Side-chain choices in a nanobody against dynein light chain

An asparagine on a surface loop is the landmark of this site on dynein light chain from sordariomyceta fungi. In the starting model, all three of the nanobody's binding loops, or CDRs, meet it. Every structure and binding effect described here is a computed estimate that experiments would still have to confirm.

Target sequence: MPGQNEKEAVPSKDQVDAQVKSADMSDEMQQEAIEIAQEAMLKFNIEKDIAQHIKKTFDDRKGPTWHCIVGRNFGSFVTHETKHFIYFYLGHCAILLFKTQ

Starting nanobody: QVQLVESGGGLVQAGGSLRLSCAASGLVSRIGLMAWFRRAPGKEREFVAAINLDFDVTYYADSVKGRFTISRDHAKNTVSLQMNSLRPEDTAVYYCAARGRSSRRAGLDEESFDYWGQGTRVTVSA

This is the structural model for those sequences.
């Protein structure tokens, strides 16, 4: 079997489906957010489950407290920890991910 | 409960193009992910491309990235694979596959897909 975990399942910053709309976040962490979101969309189709996967993965790897909203169309206005905010689309899915405290 | 029918296979010269289609019927609202796999003579079936049907997020095997494009027609429950710059090593039987939204399986292994078509043959001549 081709190694799915080696190449095909992980988007890069050059992935055509990803579009970063706004970020206050290092390039490396932005790439990680996109990769974890794509992984979540392989596992789940429901927005709540996608958001939970992303939030929990970031809490585990980067420390609490992260917040994630996933949907198609939403407005938001949030306060976040410096260098810990990204808003992006993956396909038609809007993803807001940010850290507080 | 879900039936998948592939079409569009055939014989094409290297460097040419071919468009495959997969029509889904039955309880199609249960499908969350659709994919193309292929089996070359004497080889195991391998992943080619997939699309998440809720958000149109796409996934590609490295061997086809930049040459193949997966897309869907929302009105017809049809997923297509546009294959450009074809090479003799793309010769295979191509299969459409689907995974339900409620499936506990994840990833792009063939075992992660619940429904399969019968396949369409693509031959790329040198």
């Amino acid at each position: 079997m081709p190694g799915q975990n080696e190449k095909e399942a992980v988007p890069s910053k050059d992935q055509v489906d990803a579009q970063v709309k706004s970020a206050d976040m290092s390039d490396e962490m932005q790439q990680e957010a996109i990769e974890i979101a794509q992984e979540a969309m392989l596992k789940f189709n429901i927005e709540k489950d996608i958001a939970q996967h992303i939030k929990k993965t970031f809490d585990d790897r980067k420390g609490p407290t992260w917040h994630c909203i996933v949907g198609r169309n939403f407005g938001s206005f949030v306060t976040h920890e410096t260098k810990h905010f990204i808003y992006f689309y993956l396909g038609h899915c809007a993803i807001l991910l940010f850290k507080t405290q | 409960q879900v039936q998948l029918v592939e079409s569009g296979g055939g014989l094409v010269q290297a460097g040419g193009s071919l468009r495959l289609s997969c029509a889904a019927s039955g309880l199609v609202s249960r499908i969350g992910l659709m994919a193309w796999f292929r089996r070359a003579p004497g080889k195991e079936r391998e992943f080619v491309a997939a699309i998440n049907l809720d958000f149109d997020v796409t996934y590609y095997a490295d061997s086809v990235k930049g040459r193949f494009t997966i897309s869907r027609d929302h009105a017809k429950n049809t997923v297509s694979l546009q294959m450009n710059s074809l090479r003799p090593e793309d010769t295979a039987v191509y299969y459409c596959a689907a995974r339900g939204r409620s499936s506990r399986r994840a990833g792009l292994d063939e075992e992660s897909f619940d429904y399969w078509g019968q396949g369409t043959r693509v031959t790329v001549s040198a």

Numbering runs sequentially along each chain and follows no antibody scheme. The asparagine is target N45, contacted by binder G32 in CDR1, D54 in CDR2 and R101 in CDR3. CDR2 also reaches target residues including M41, R72 and H92, while CDR3 lies against the helical residues L42 and K43. Each mutant is made from the best design so far and compared with it, and all substitutions are in the binder.

What does F55I in CDR2 do to the starting design?

Prediction: It is expected to reduce affinity. F55 rests against target E47, R72 and C93, and its backbone hydrogen-bonds to that of H92. With isoleucine the nanobody adopts a different pose, in which this residue meets target M41 and L90 instead. A short, branched side chain seems a poor stand-in for the flat ring.

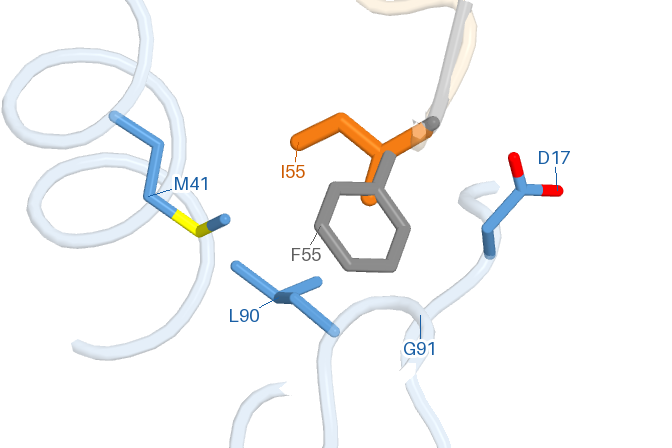
F55I near target M41 and L90, with the old binder laid onto the new pose, the old side chain gray, the new one orange and target residues blue. Here and below, any dashes link polar atoms that lie close in one sampled model; a bond that most other predictions lack is treated as absent in the text.

How do V57T and Y59L, both in CDR2, fare together?

Prediction: Predicted affinity decreases sharply. V57 had touched target M41 and L90, while Y59 lay against Q38 and L42 and hydrogen-bonded to the Q38 backbone. The mutant cannot be placed reliably on the target. Poorer hydrophobic coverage may contribute, but neither substitution can be singled out.

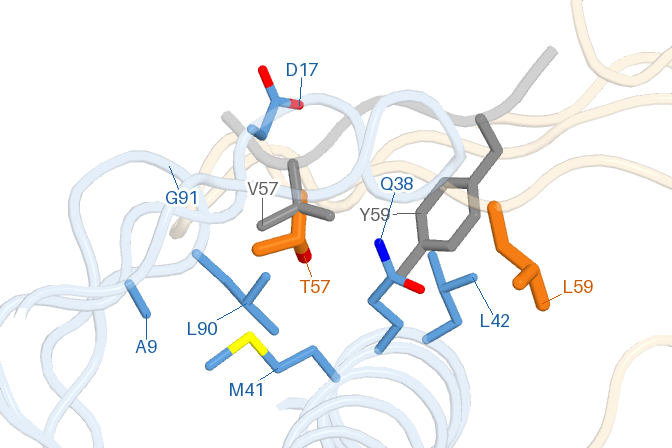
V57T and Y59L with target Q38, M41, L42 and L90.

What about T58N, between those positions?

Prediction: Predicted affinity is essentially unchanged, and T58 stays. Threonine hydrogen-bonds to target D17, and its backbone to D17 and Q38, whereas asparagine only grazes Q15 and D17. These bonds may add little because water can satisfy the same groups.

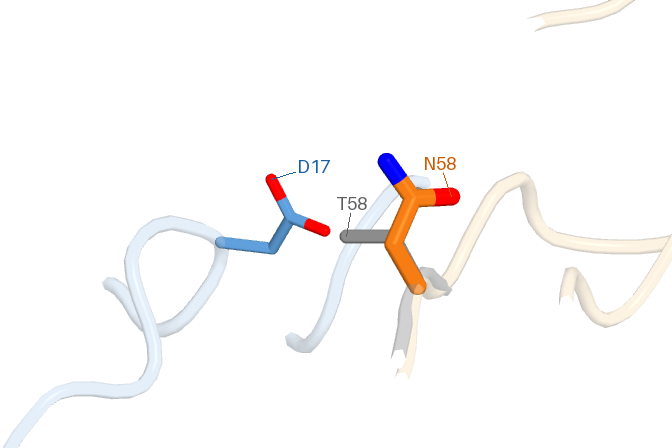
T58N beside target D17.

What follows from pairing F55L with D109W in CDR3?

Prediction: The pair is predicted to weaken binding greatly. Leucine removes the ring that lay against target E47, R72 and C93, and tryptophan replaces a residue with no lasting target contact. No dependable pose emerges, so each substitution's share is unclear.

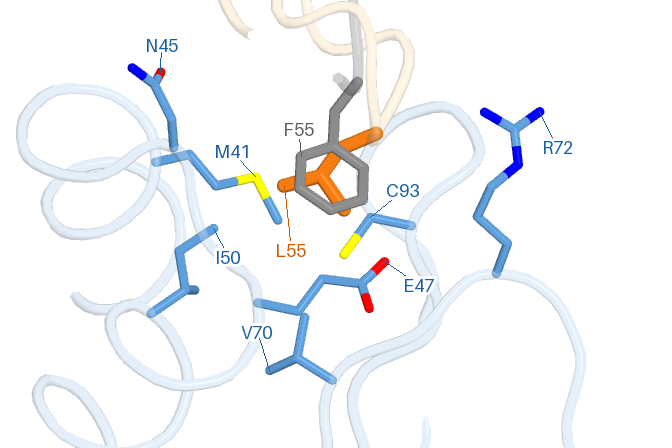
F55L among target M41, E47, I50, R72 and C93.

How does the design respond to E110P in CDR3?

Prediction: Expected affinity stays about level, and the substitution is not kept. Neither glutamate nor proline holds a contact with the target. The pose shifts and binder L33 comes against target L42, without evident benefit.

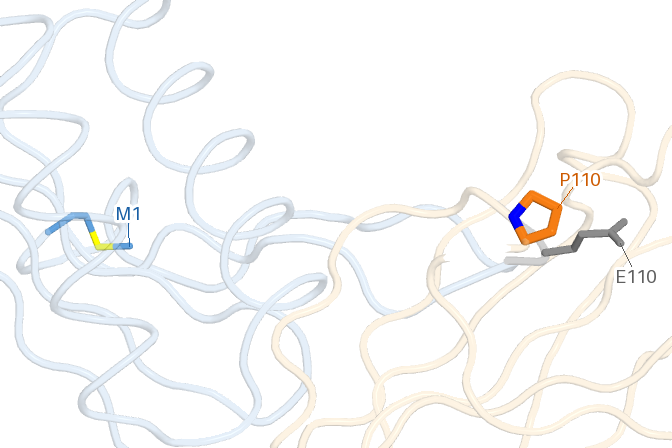
E110P shown with target M1.

What does the charge reversal D56K do in CDR2?

Prediction: It is expected to reduce affinity substantially. Lysine still touches target H92 but lacks aspartate's hydrogen bond to it. As the pose shifts, binder T58 loses its bonds to target D17 and binder D54 its packing against N45, although contacts with target P11 and Q15 appear. A long, positive side chain may be unwelcome beside this histidine.

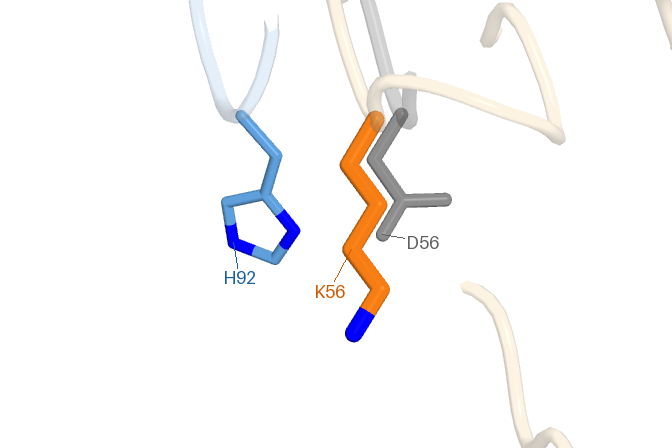
D56K next to target H92.

How does D54M in CDR2 compare?

Prediction: Predicted affinity decreases. Methionine keeps the packing against target N45 and the backbone bond to R72, but not the side-chain hydrogen bond to N45. The pose moves, and binder G32 loses its bond to N45 too, suggesting that this amide needs polar partners.

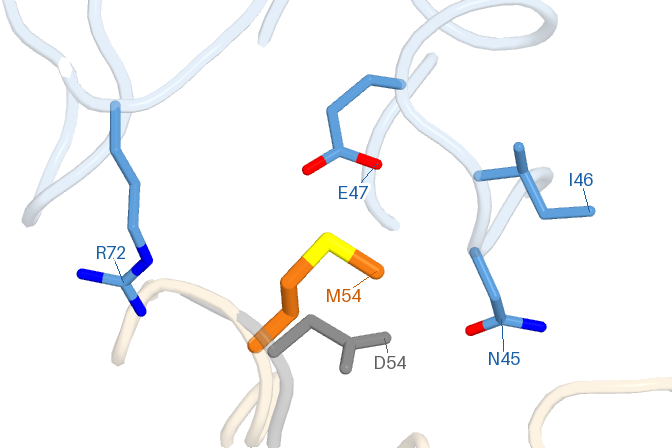
D54M with target N45, I46, E47 and R72.

What happens when F55G accompanies E110D?

Prediction: Binding is predicted to weaken severely, and the nanobody's placement becomes uncertain. Glycine leaves no side chain to meet target E47, R72 and C93, while E110 had no stable contact to lose. The missing ring is a plausible cause, though this mutant does not isolate it.

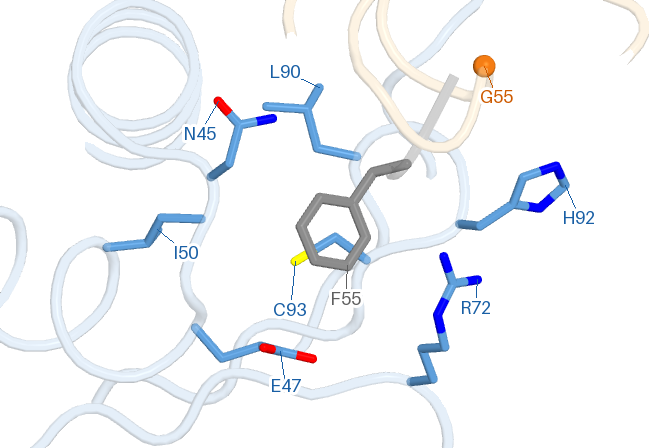
F55G, with the mutant laid onto the earlier design's pose, near target E47, R72, H92 and C93.

What does D109Y do on its own?

Prediction: Predicted affinity decreases steeply. No trustworthy pose is found, even though D109 makes no consistent contact with the target. The contacts do not explain this result.

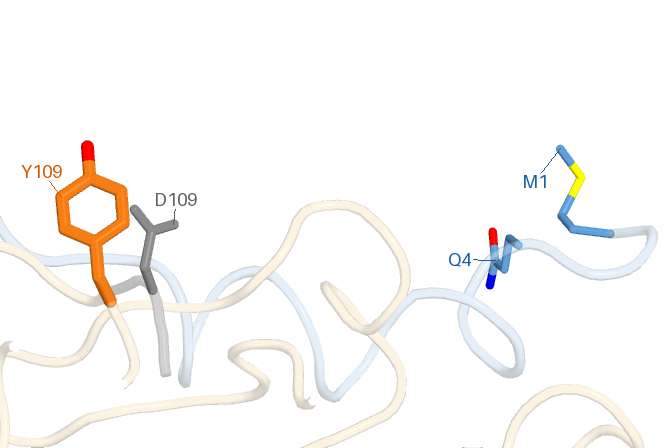
D109Y shown with target M1 and Q4.

How does G32R in CDR1 combine with F55M?

Prediction: Together they are expected to reduce affinity greatly, leaving no reliable pose. The G32 backbone had bonded to target N45, and F55 had lain against E47, R72 and C93. Arginine may crowd the asparagine and methionine may fit less well than a ring, but the effects cannot be separated.

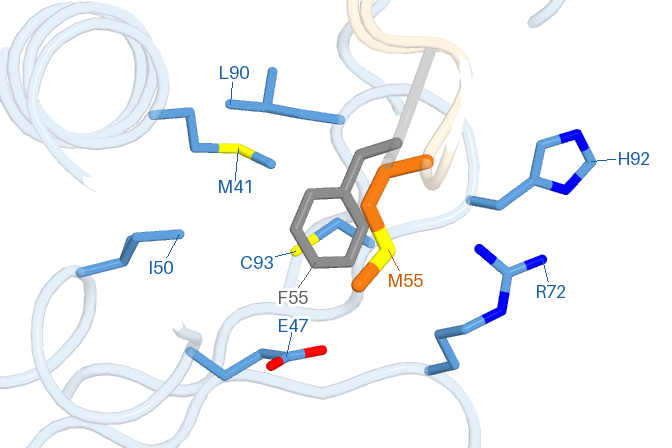
F55M among target M41, E47, I50, R72 and C93.

What is the effect of A106K in CDR3?

Prediction: It is expected to enhance affinity, and this mutant replaces the start as the best design so far. Alanine touches only target K43, while lysine also reaches F44. Its long hydrocarbon stem probably adds useful packing, with the charged tip free to point away from the target's own lysine.

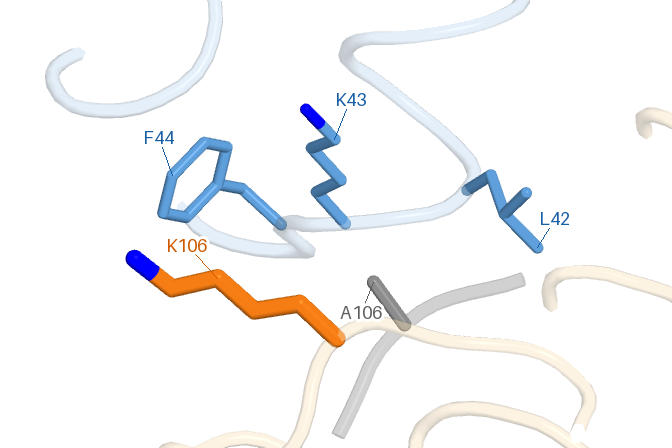
A106K beside target L42, K43 and F44.

With K106 in place, what does F55W do?

Prediction: Predicted affinity increases, and W55 is carried forward. In this background F55 contacts target M41, E47, I50, R72 and C93. Tryptophan keeps these and the backbone bond with H92, extends the packing to G71 and H92, and hydrogen-bonds to the N45 backbone. Binder N52 also gains a bond to N45. The indole appears to suit this pocket by combining a broad surface with an NH donor.

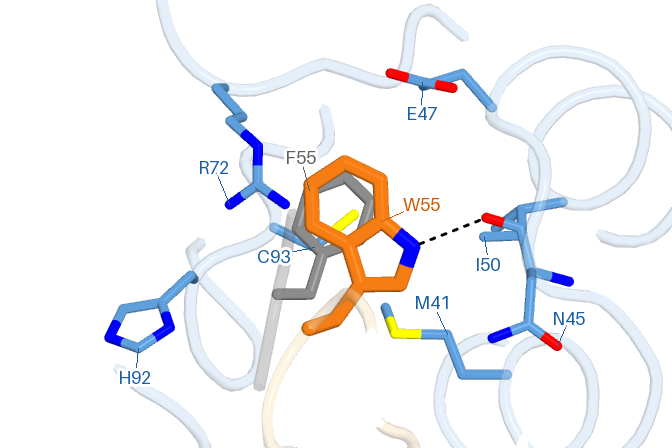
F55W among target M41, N45, E47, I50, R72, H92 and C93.

How do L33F in CDR1 and D56I fare as a pair?

Prediction: They are predicted to strengthen binding, and both join the best design so far. L33 only brushed target L42, whereas phenylalanine settles against it. Isoleucine gives up the hydrogen bond to target H92 but stays in contact, and binder N52 gains a bond to the target F44 backbone. Better nonpolar packing is a reasonable explanation, although neither substitution can take the credit alone.

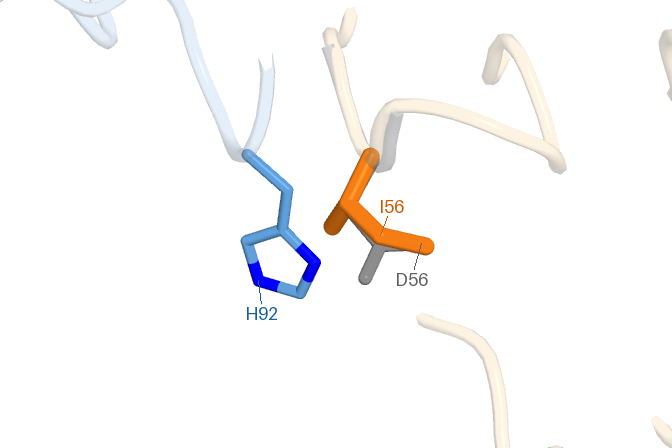
D56I next to target H92.

What comes of exchanging rings with W55Y?

Prediction: This is expected to reduce affinity. Tyrosine hydrogen-bonds to target E47 but loses tryptophan's contacts with I50 and G71 and its bond to the N45 backbone. The pose shifts, and binder N52 lets go of target F44. The new bond apparently cannot make up for a less complete fit.

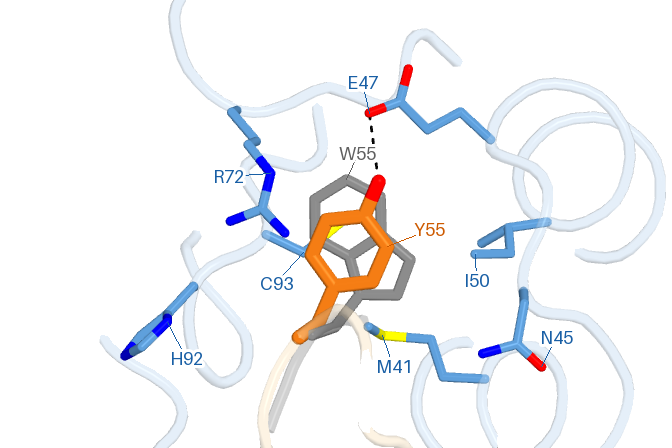
W55Y, with the old binder laid onto the new pose, near target N45, E47, I50 and H92.

And W55K, which places a positive charge near target E47?

Prediction: Predicted affinity decreases sharply. Lysine forms a salt bridge with E47 and keeps the bonds to the N45 and H92 backbones, but no longer packs against I50, G71, R72 or H92. Binder G32 and N52 lose their bonds to target N45, and N52 also that to F44. Filling the pocket seems to matter more than pairing charges.

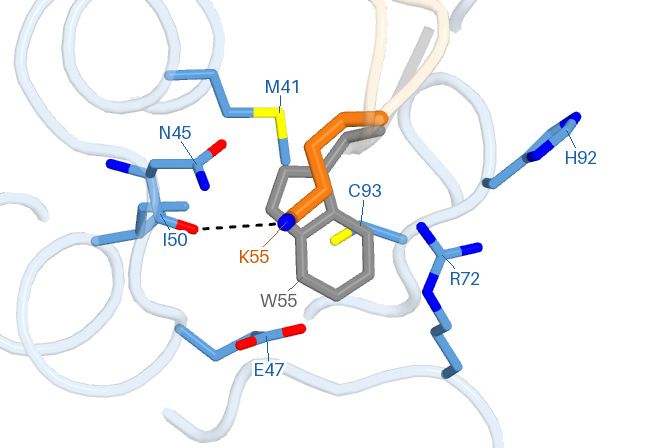
W55K with target M41, N45, E47, I50 and C93.

What does adding a methyl group through G32A do?

Prediction: It is predicted to weaken binding. Glycine's backbone hydrogen bond to target N45 gives way to a glancing touch. Binder D54 and R101 stop packing against N45, and N52 loses its bond to target F44. The close approach may depend on glycine's small size or backbone freedom.

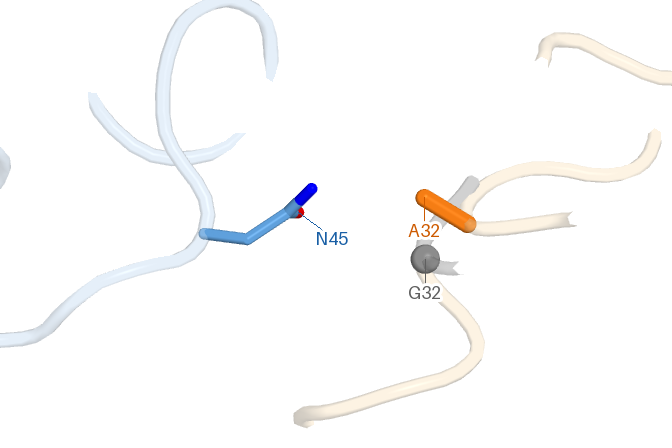
G32A beside target N45.

How does the reversion W55F turn out?

Prediction: Predicted affinity decreases, so W55 remains. Phenylalanine retains most of the pocket contacts and touches target N45, but it cannot donate a hydrogen bond to that residue's backbone, and the packing against G71 and H92 is lost. This agrees with the earlier gain from F55W.

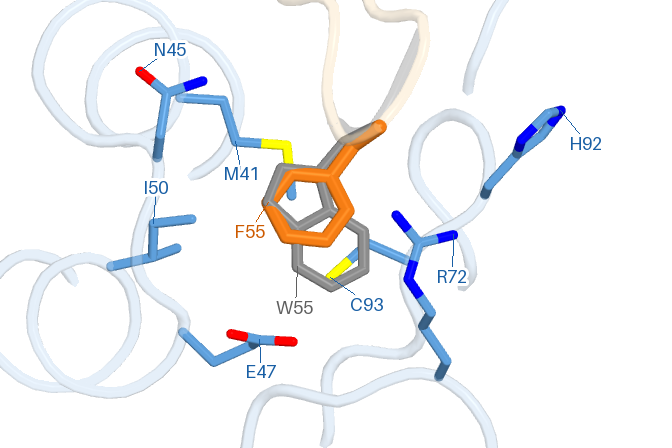
W55F among target M41, N45, E47, I50, R72 and C93.

What does the added hydroxyl of F33Y do?

Prediction: It is expected to reduce affinity greatly. Tyrosine still lies against target L42 and adds a hydrogen bond to the M41 backbone, while the binder R101 backbone gains one to N45. However, binder N52 loses its bonds to the target M41 and F44 backbones, and G32 its bond to N45. The hydroxyl may displace N52 and unsettle the surrounding network.

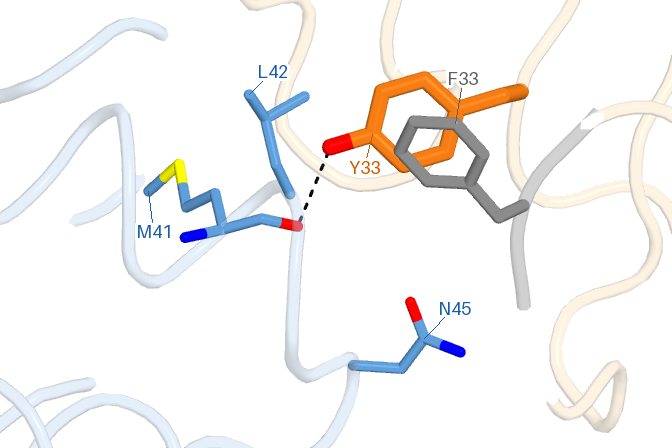
F33Y with target M41, L42 and N45.

What does the isomer swap I56L do?

Prediction: Predicted affinity holds about steady, and I56 is retained. Both side chains rest against target H92, which suggests that this contact is insensitive to where the chain branches.

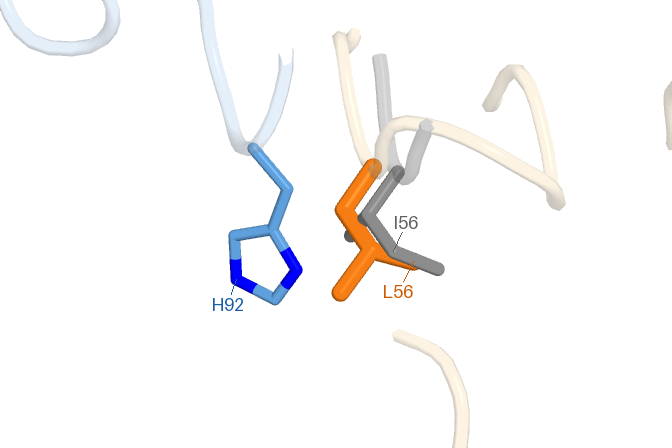
I56L next to target H92.

The best design overall carries L33F, F55W, D56I and A106K. Its predicted affinity is far higher than that of the starting nanobody, and its interface is modelled with confidence.

Final sequence: QVQLVESGGGLVQAGGSLRLSCAASGLVSRIGFMAWFRRAPGKEREFVAAINLDWIVTYYADSVKGRFTISRDHAKNTVSLQMNSLRPEDTAVYYCAARGRSSRRKGLDEESFDYWGQGTRVTVSA

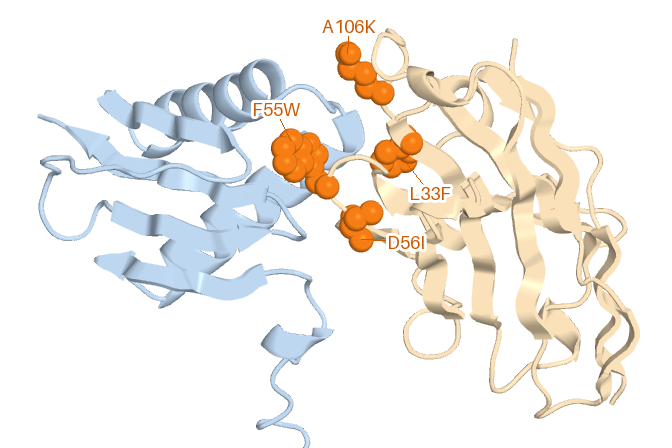
The whole final complex, with the target pale blue, the binder pale orange and side chains that differ from the start as orange spheres.

The predictions favor a binder anchored by a large aromatic residue at position 55, in the pocket lined by target M41, E47, I50, G71, R72, H92 and C93. Tryptophan does best of those tried, probably because it fills the space while bonding to the N45 backbone. Around target N45 they favor a compact polar network, made of glycine at binder position 32, asparagine at 52 and aspartate at 54.

Beyond that center, the favored contacts are mostly nonpolar. Binder F33, Y59 and L108 cover target L42, and V57 meets M41 and L90. Either isoleucine or leucine at 56 lies against target H92, and the long lysine at 106 reaches K43 and F44. Binder positions 58 and 110 tolerate the single substitutions tried.

The predictions argue against smaller or charged residues at 55, lysine at 56, methionine at 54, added bulk at 32 and a hydroxyl on the ring at 33. They also disfavor V57T with Y59L and, for reasons the contacts leave open, tyrosine at 109. On this target, a new hydrogen bond or salt bridge is not expected to help when it costs pocket packing or disturbs the network around N45.